# A helical minibinder against a YdhG-like protein

The binder covered a surface where target helices presented a patch of nonpolar side chains, bordered by charged residues and by a loop with accessible backbone groups. The target was a YdhG-like domain-containing protein from Bacteroidota, and the binder was a 65-residue minibinder that met it with two helices.

Target sequence: MLRDIDAWFENKSEPAKGCLLAMRTLLVHYNPHITEAWKYRMPFYCYDGKMCCYLWTDKKTGQPYLGIVEGKNIHHPLLQPGERARMSILPLSPAADLPMDTLREILDKMLRWYETAAKKRLK

Starting binder: MSELEKQAIAAILAIQRTIRLKHKLSKIVGKEEAKEIGEIAKRIIKALQRLAFLVMQEVRRRKAQ

Predicted complex (target, then binder):
């Protein structure tokens, strides 16, 4: 029996499915503080329980994208405004290889932000 | 970037490429061959996911030393 999050990935059409499965593998293993969660009927990736990014697809085109929860605080030239003003997205080209250099740049900036925020709370 | 991190990235890209190949082949073969290709692809992807996990686990272990 598939969990809801597993079904979400399994039910995607190609070429988005391959892109999203590769992204899932990258995100869940990127940092030991990251955990996968099913939130708002979406795949979320949380840093020590705090939502930091998610995977989704454009409803009209099916284009997959990486959503960044703290987009207003994480700056990168390839991040675009998301559905909400404070969030940002990185659209993914599902027929092309994942842009690994771009992804590492964004994810490292994102994680540094959460790492710094966590340390300030403990002081 | 460490050499080990590069290997984890290669495994992740291989997942994407395997699914892409499965999709292309499934369009040009018969129904029974497409089923077999799908099952093979599932096994390959599962192995690549496990490989990526083990490599990234080792990267984290080395950073903790």
């Amino acid at each position: 029996m598939l969990r809801d999050i597993d079904a979400w990935f399994e039910n995607k059409s190609e070429p988005a499915k391959g892109c999203l499965l590769a992204m899932r593998t990258l995100l869940v293993h990127y940092n030991p503080h990251i955990t996968e969660a099913w939130k708002y009927r979406m795949p979320f990736y949380c840093y020590d329980g705090k939502m930091c990014c998610y995977l989704w697809t454009d409803k009209k085109t099916g284009q997959p994208y990486l959503g960044i929860v703290e987009g207003k605080n994480i700056h990168h030239p390839l991040l675009q405004p998301g559905e909400r003003a404070r969030m940002s997205i990185l659209p993914l080209s599902p027929a092309a290889d994942l842009p690994m250099d771009t992804l590492r740049e964004i994810l490292d900036k994102m994680l540094r932000w959460y790492e710094t925020a966590a340390k300030k709370r403990l002081k | 970037m460490s050499e080990l991190e590069k290997q984890a990235i290669a495994a992740i890209l291989a997942i994407q490429r395997t699914i892409r190949l499965k999709h292309k082949l499934s369009k040009i073969v018969g129904k029974e061959e497409a089923k077999e290709i799908g099952e093979i692809a599932k096994r390959i992807i599962k192995a690549l996911q496990r490989l990526a996990f083990l490599v990234m686990q080792e990267v984290r272990r080395r950073k903790a030393q």

All structures and changes in binding described here were predicted, and none was measured. Each step made one or two replacements in the best design so far and was compared with that design.

## The nonpolar patch and its borders

Step 1 combined L13V and R17K, and computed binding went down. Binder L13 had rested against target L98 and M100, whereas the shorter valine only grazed target D97. Lysine preserved the salt bridge from position 17 to D97, so lost nonpolar packing seemed the likelier cause, though neither replacement was tested alone.

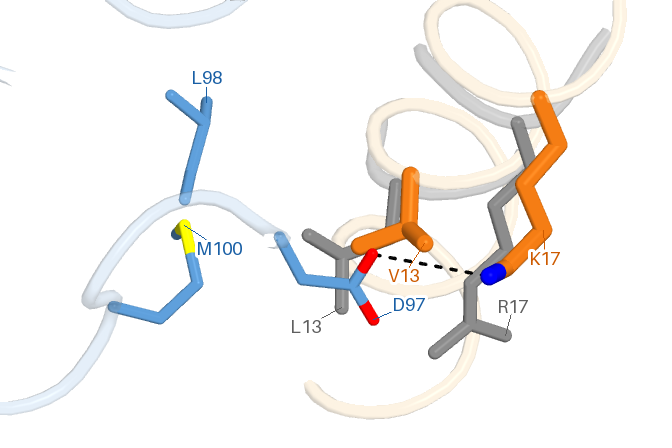
L13V and R17K beside target D97, L98 and M100, with old side chains in gray, new ones in orange and target residues in blue. In every panel, a dashed line is a polar contact in that particular model; the description keeps to bonds found in a majority of the models.

In step 2, I9L with I12N was expected to reduce affinity greatly. Binder I9 had contacted target M100, and I12 had sat against target A22 and L26. The variant could not be placed reliably. A polar amide facing nonpolar residues was a plausible liability, but I9L may have contributed.

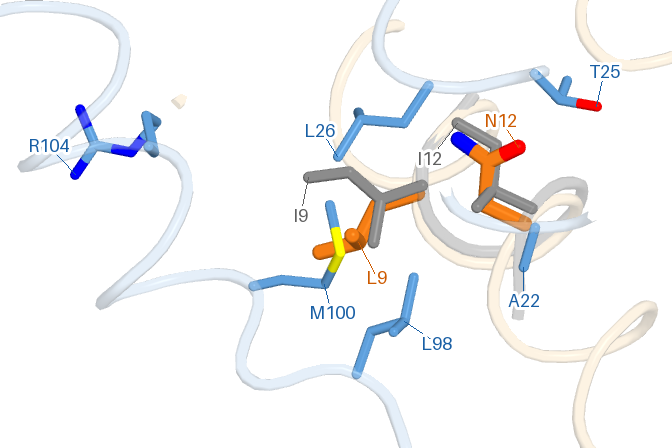
I9L and I12N near target A22, L26 and M100.

Step 3, R20K with M56T, left computed binding about level, and neither was kept. Position 20 lost its salt bridge to target D97 and shifted its hydrogen bond from the backbone of target A96 to that of A95. Threonine retained methionine's contact with target H29 but not Y30, while binder R60 gained one with target N31. The new contacts may have offset the losses.

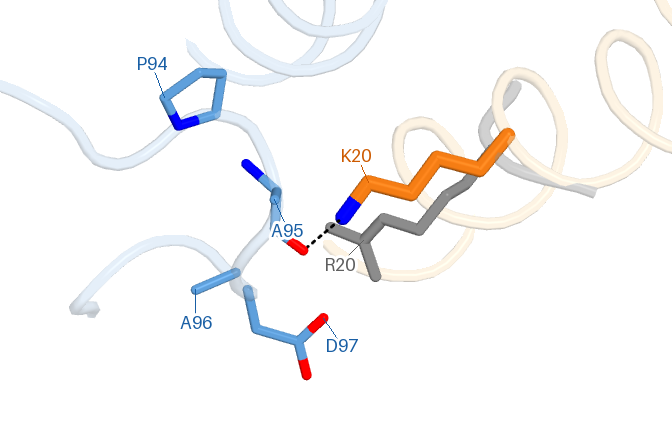
R20K beside target A95, A96 and D97.

M1A, in step 4, was about equal by the score and was set aside. The terminal methionine had leaned on target R104, while alanine found no lasting partner, suggesting that this contact added little.

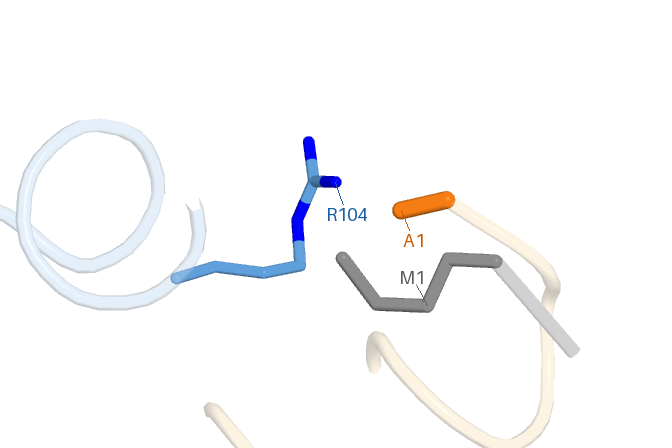
M1A with target R104.

## Between the target's helix and loop

Step 5 introduced Q16L, and computed binding fell sharply. Binder Q16 had hydrogen-bonded to the backbone of target A96 and L98 while lying against D97. No dependable arrangement emerged for the variant. Leucine's side chain cannot form those bonds, so it probably removed an anchor to the loop.

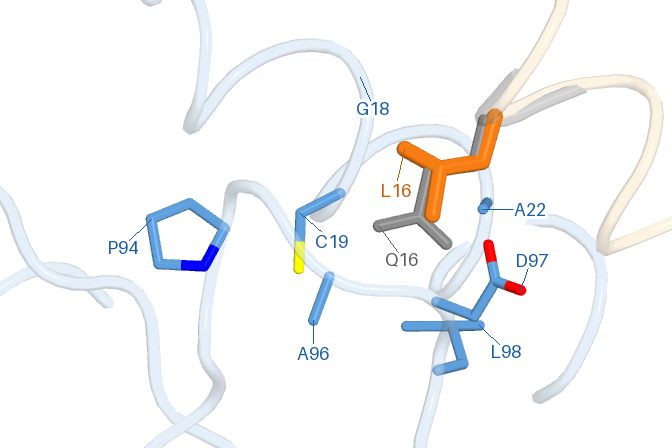
Q16L among target G18, C19, A96, D97 and L98.

With I12M alone, step 6 was far inferior by the score. Isoleucine had fitted against target A22 and L26, and the methionine variant's position was uncertain. Both residues are nonpolar, which suggested that the compact, branched shape of isoleucine mattered too.

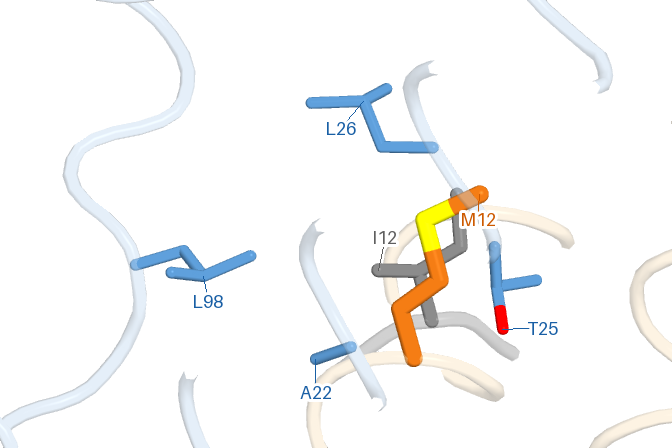
I12M facing target A22, T25, L26 and L98.

Step 7 paired I12Y with Q49T and was expected to reduce affinity. Binder Q49 had only brushed target T25 and H29, making the bulky tyrosine opposite target A22 and L26 the stronger suspect. The modelled complex was too uncertain to confirm this.

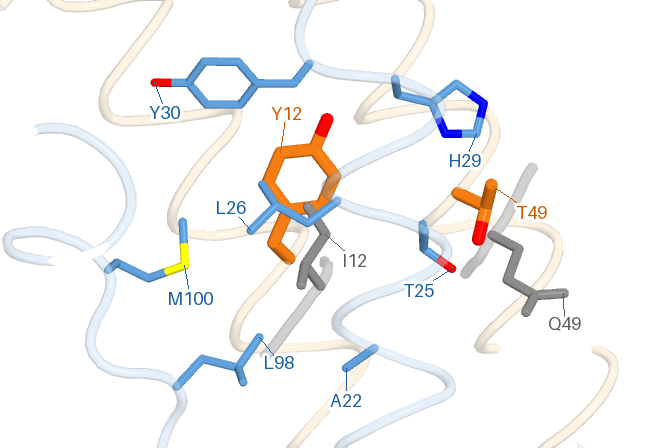
I12Y and Q49T near target A22, T25, L26 and H29.

For R17Q and Q49F in step 8, computed binding went down. Neutral glutamine could not reproduce arginine's salt bridge to target D97, and phenylalanine added bulk near target T25. Without a trustworthy structure, either remained a possible cause.

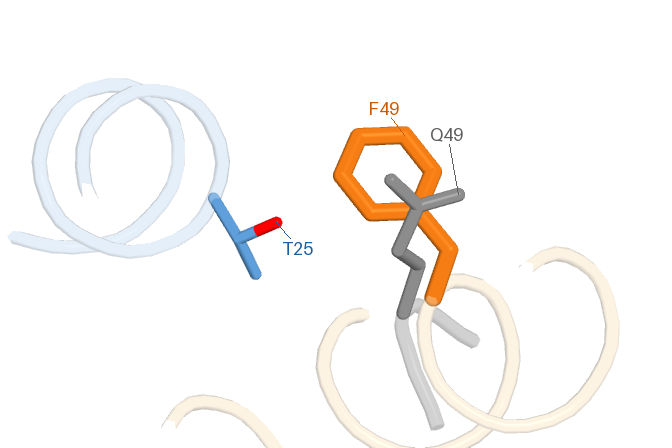
Q49F beside target T25.

## The flanks of the interface

Step 9, E5M with F53L, was expected to leave affinity much the same and was not carried forward. Methionine exchanged glutamate's salt bridge with target R104 for packing against it, leucine touched target H29 as phenylalanine had, and binder R60 picked up target N31. These outer positions appeared to accept more than one kind of side chain.

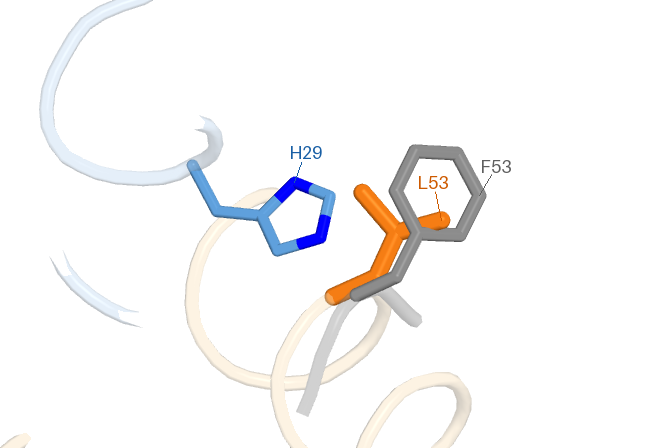
F53L next to target H29.

R17Y and R20L made step 10 inferior by the score. Both arginines had paired with target D97, and R20 had also hydrogen-bonded to the backbone of target A96. New contacts could not be assigned. Losing one bridge had been tolerated in step 3, so removing both positive charges may have been too much.

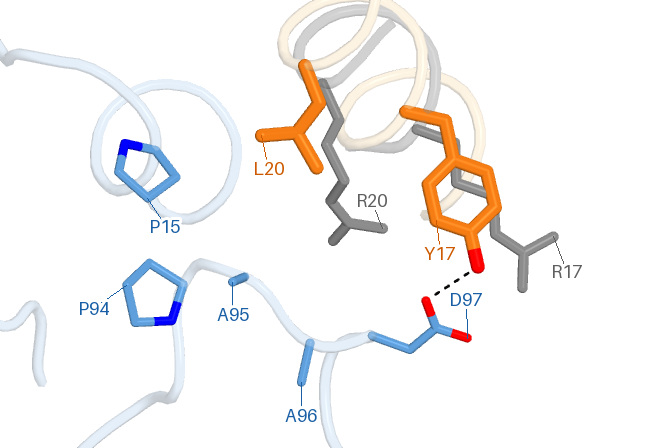
R17Y and R20L near target A95, A96 and D97.

In step 11, I15W with R60Y sent computed binding steeply down. Binder I15 had lain against target A22 and T25, while R60 had hydrogen-bonded to the backbone of target H29 and touched P32. The variant had no reliable placement. Tryptophan may have been too large to fit against the target helix, although its effect could not be separated from tyrosine's.

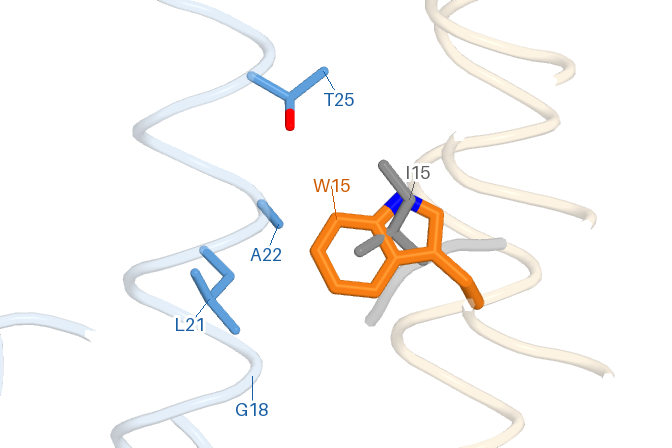
I15W opposite target G18, L21, A22 and T25.

## Along the target helix, from E14 to P32

Step 12 made the single replacement I19V, which was expected to enhance affinity and gave the new best design so far. Isoleucine had contacted target E14, G18 and L21. Valine contacted target E14, K17 and G18, and binder Q16 now reached G18 too. Trimming one carbon plausibly let the helices settle closer together.

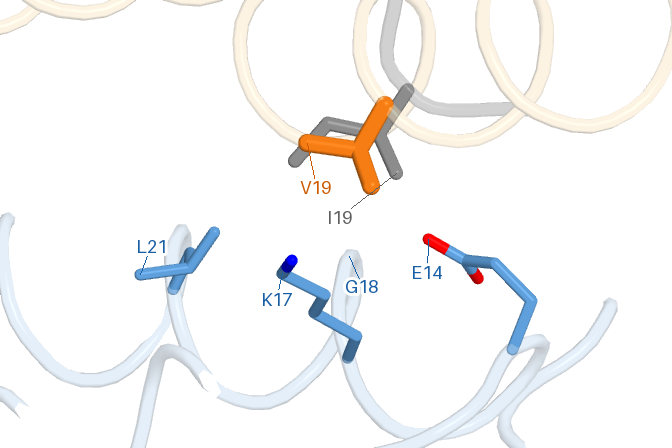
I19V with target E14, K17, G18 and L21.

Adding L13K and H23Y in step 13 gave a design far inferior by the score. Binder L13 had been lying against target D97 and L98, and H23 against target E14. The new geometry was unresolved. Although lysine might have paired with D97, this result and step 1 both fitted a need for leucine's nonpolar bulk, with H23Y's share unknown.

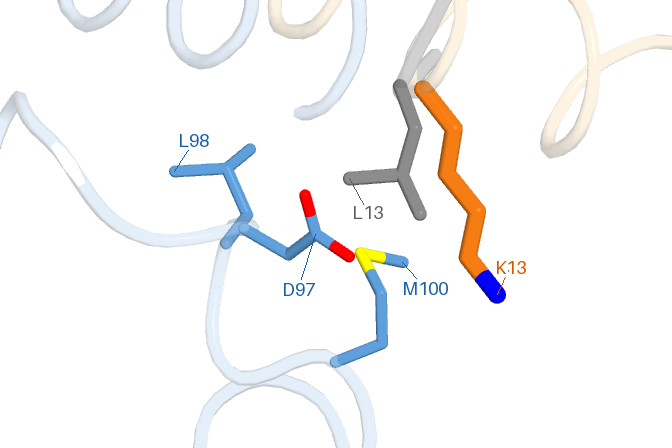
L13K beside target D97, L98 and M100.

Step 14 brought F53K and R60F, and computed binding went up greatly, so both joined V19 in the best design so far. Lysine maintained the contact with target H29. Phenylalanine gave up arginine's backbone hydrogen bond to H29 and lay against target N31 and P32, while binder M56 gained target L26. A ring against proline and a polar residue at position 53 may both have suited this edge.

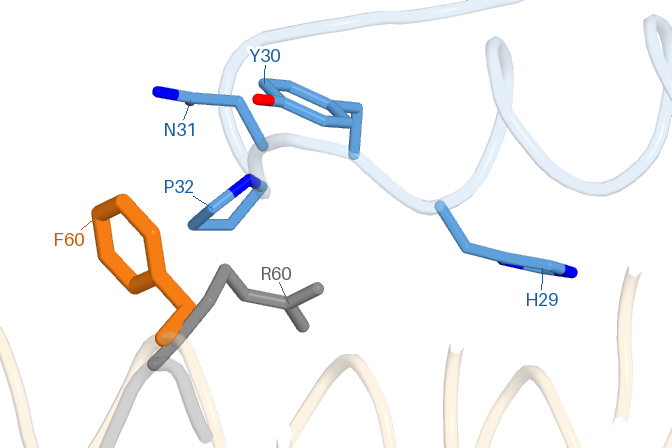
R60F near target H29, Y30, N31 and P32.

K53I, in step 15, was expected to reduce affinity strongly, and lysine stayed. Both side chains touched target H29, but binder I12 lost its contact with target M100. Branching near the backbone may have shifted how the binder sat, though the local contacts did not explain so large a drop.

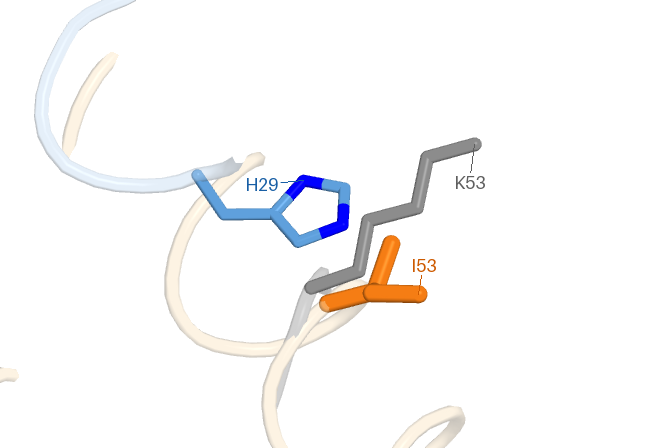
K53I next to target H29.

## The face of the binder's first helix

Step 16 combined I9D with V19G and was superior by the score, so both were carried forward. Aspartate still touched target M100 and added a salt bridge to target R104, despite the like charge of nearby D101. Glycine gave up valine's packing and scarcely reached target E14.

Elsewhere, binder Q16 gained a hydrogen bond to the backbone of target P94, binder R20 met target A95, and binder K42 paired with target E10. Binder K22 also no longer sat close to the like charge of target K17. This suggested a better seating overall, which could not be credited to either replacement alone.

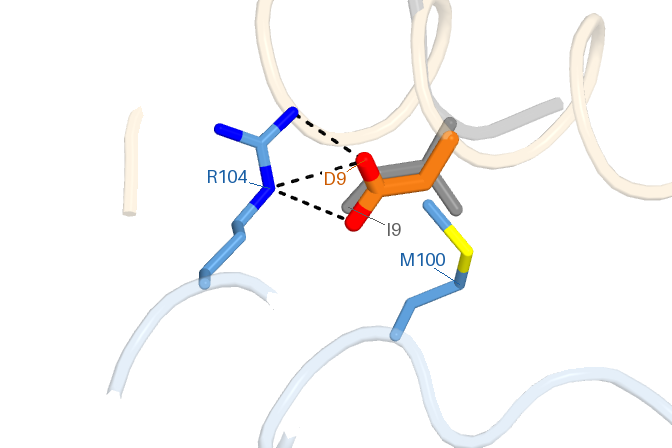
I9D with target M100 and R104.

With I12M and Q16V in step 17, computed binding declined. Methionine kept contacts with target T25, L26 and M100 but lost A22. Valine touched only target L98, forfeiting glutamine's hydrogen bonds to the P94, A96 and L98 backbone. Binder E5 also lost its bridge to target R104, and I15 its contact with target T25. New contacts from binder R20 to target A96 and binder K22 to target E14 apparently did not compensate. The direction agreed with steps 5 and 6.

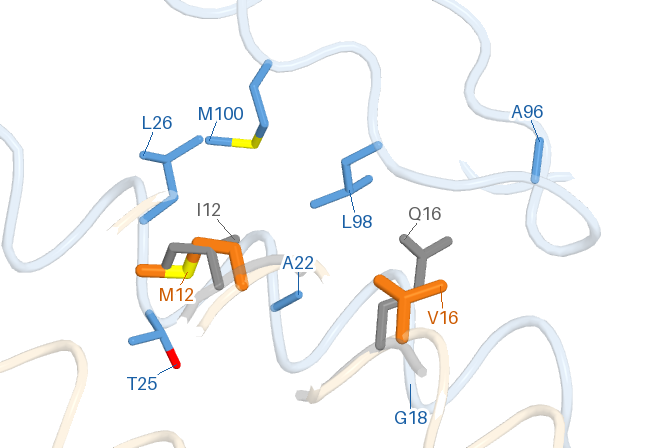
I12M and Q16V among target A22, L26, A96, L98 and M100.

## The binder's second helix near target E10 and L21

Step 18, K42R with I45A, was roughly equal by the score and was not kept. Lysine's salt bridge to target E10 became a glancing contact, alanine lost isoleucine's packing against target L21, and binder Q49 lost its hydrogen bond and packing with target T25. These contacts seemed to contribute little.

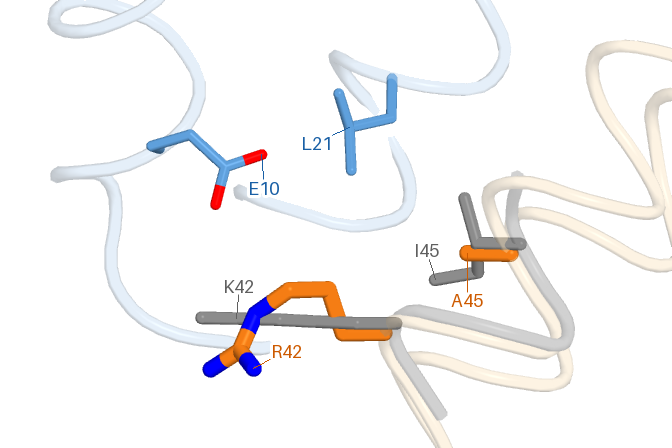
K42R and I45A beside target E10 and L21.

## The whole interface

The best design overall carried I9D, I19G, F53K and R60F, and its computed binding was far above that of the start.

Final binder: MSELEKQADAAILAIQRTGRLKHKLSKIVGKEEAKEIGEIAKRIIKALQRLAKLVMQEVFRRKAQ

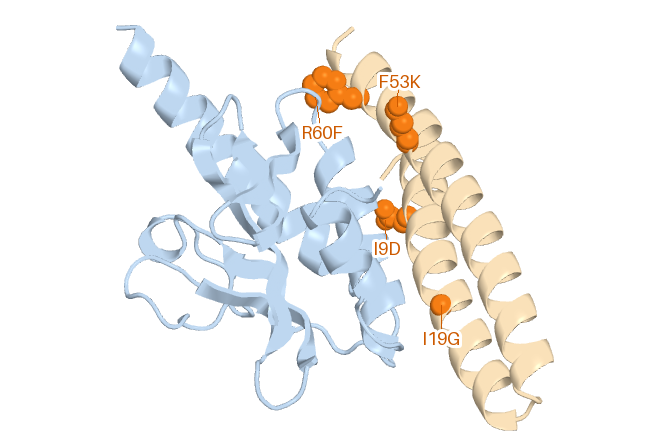
The final complex, with the target in pale blue, the binder in pale orange and side chains that differ from the start as orange spheres.

The predictions favored a core of binder I12, a branched nonpolar residue against target A22 and L26, and binder Q16, an amide bonded to the target loop's backbone. Paired replacements also supported leucine at 13, isoleucine at 15 and positive charge from positions 17 and 20 toward target D97.

Around that core, they favored a small residue at binder position 19 and lysine at 53 beside target H29. Phenylalanine at 60 against target P32 and aspartate at 9 near target R104 were each favored as part of a pair. Binder positions 1, 5, 42, 45 and 56 tolerated the replacements tried. The predictions argued against nonpolar residues at 16, reshaping position 12 and isoleucine at 53, and less certainly against a large ring at 15 or removing both positive charges near target D97.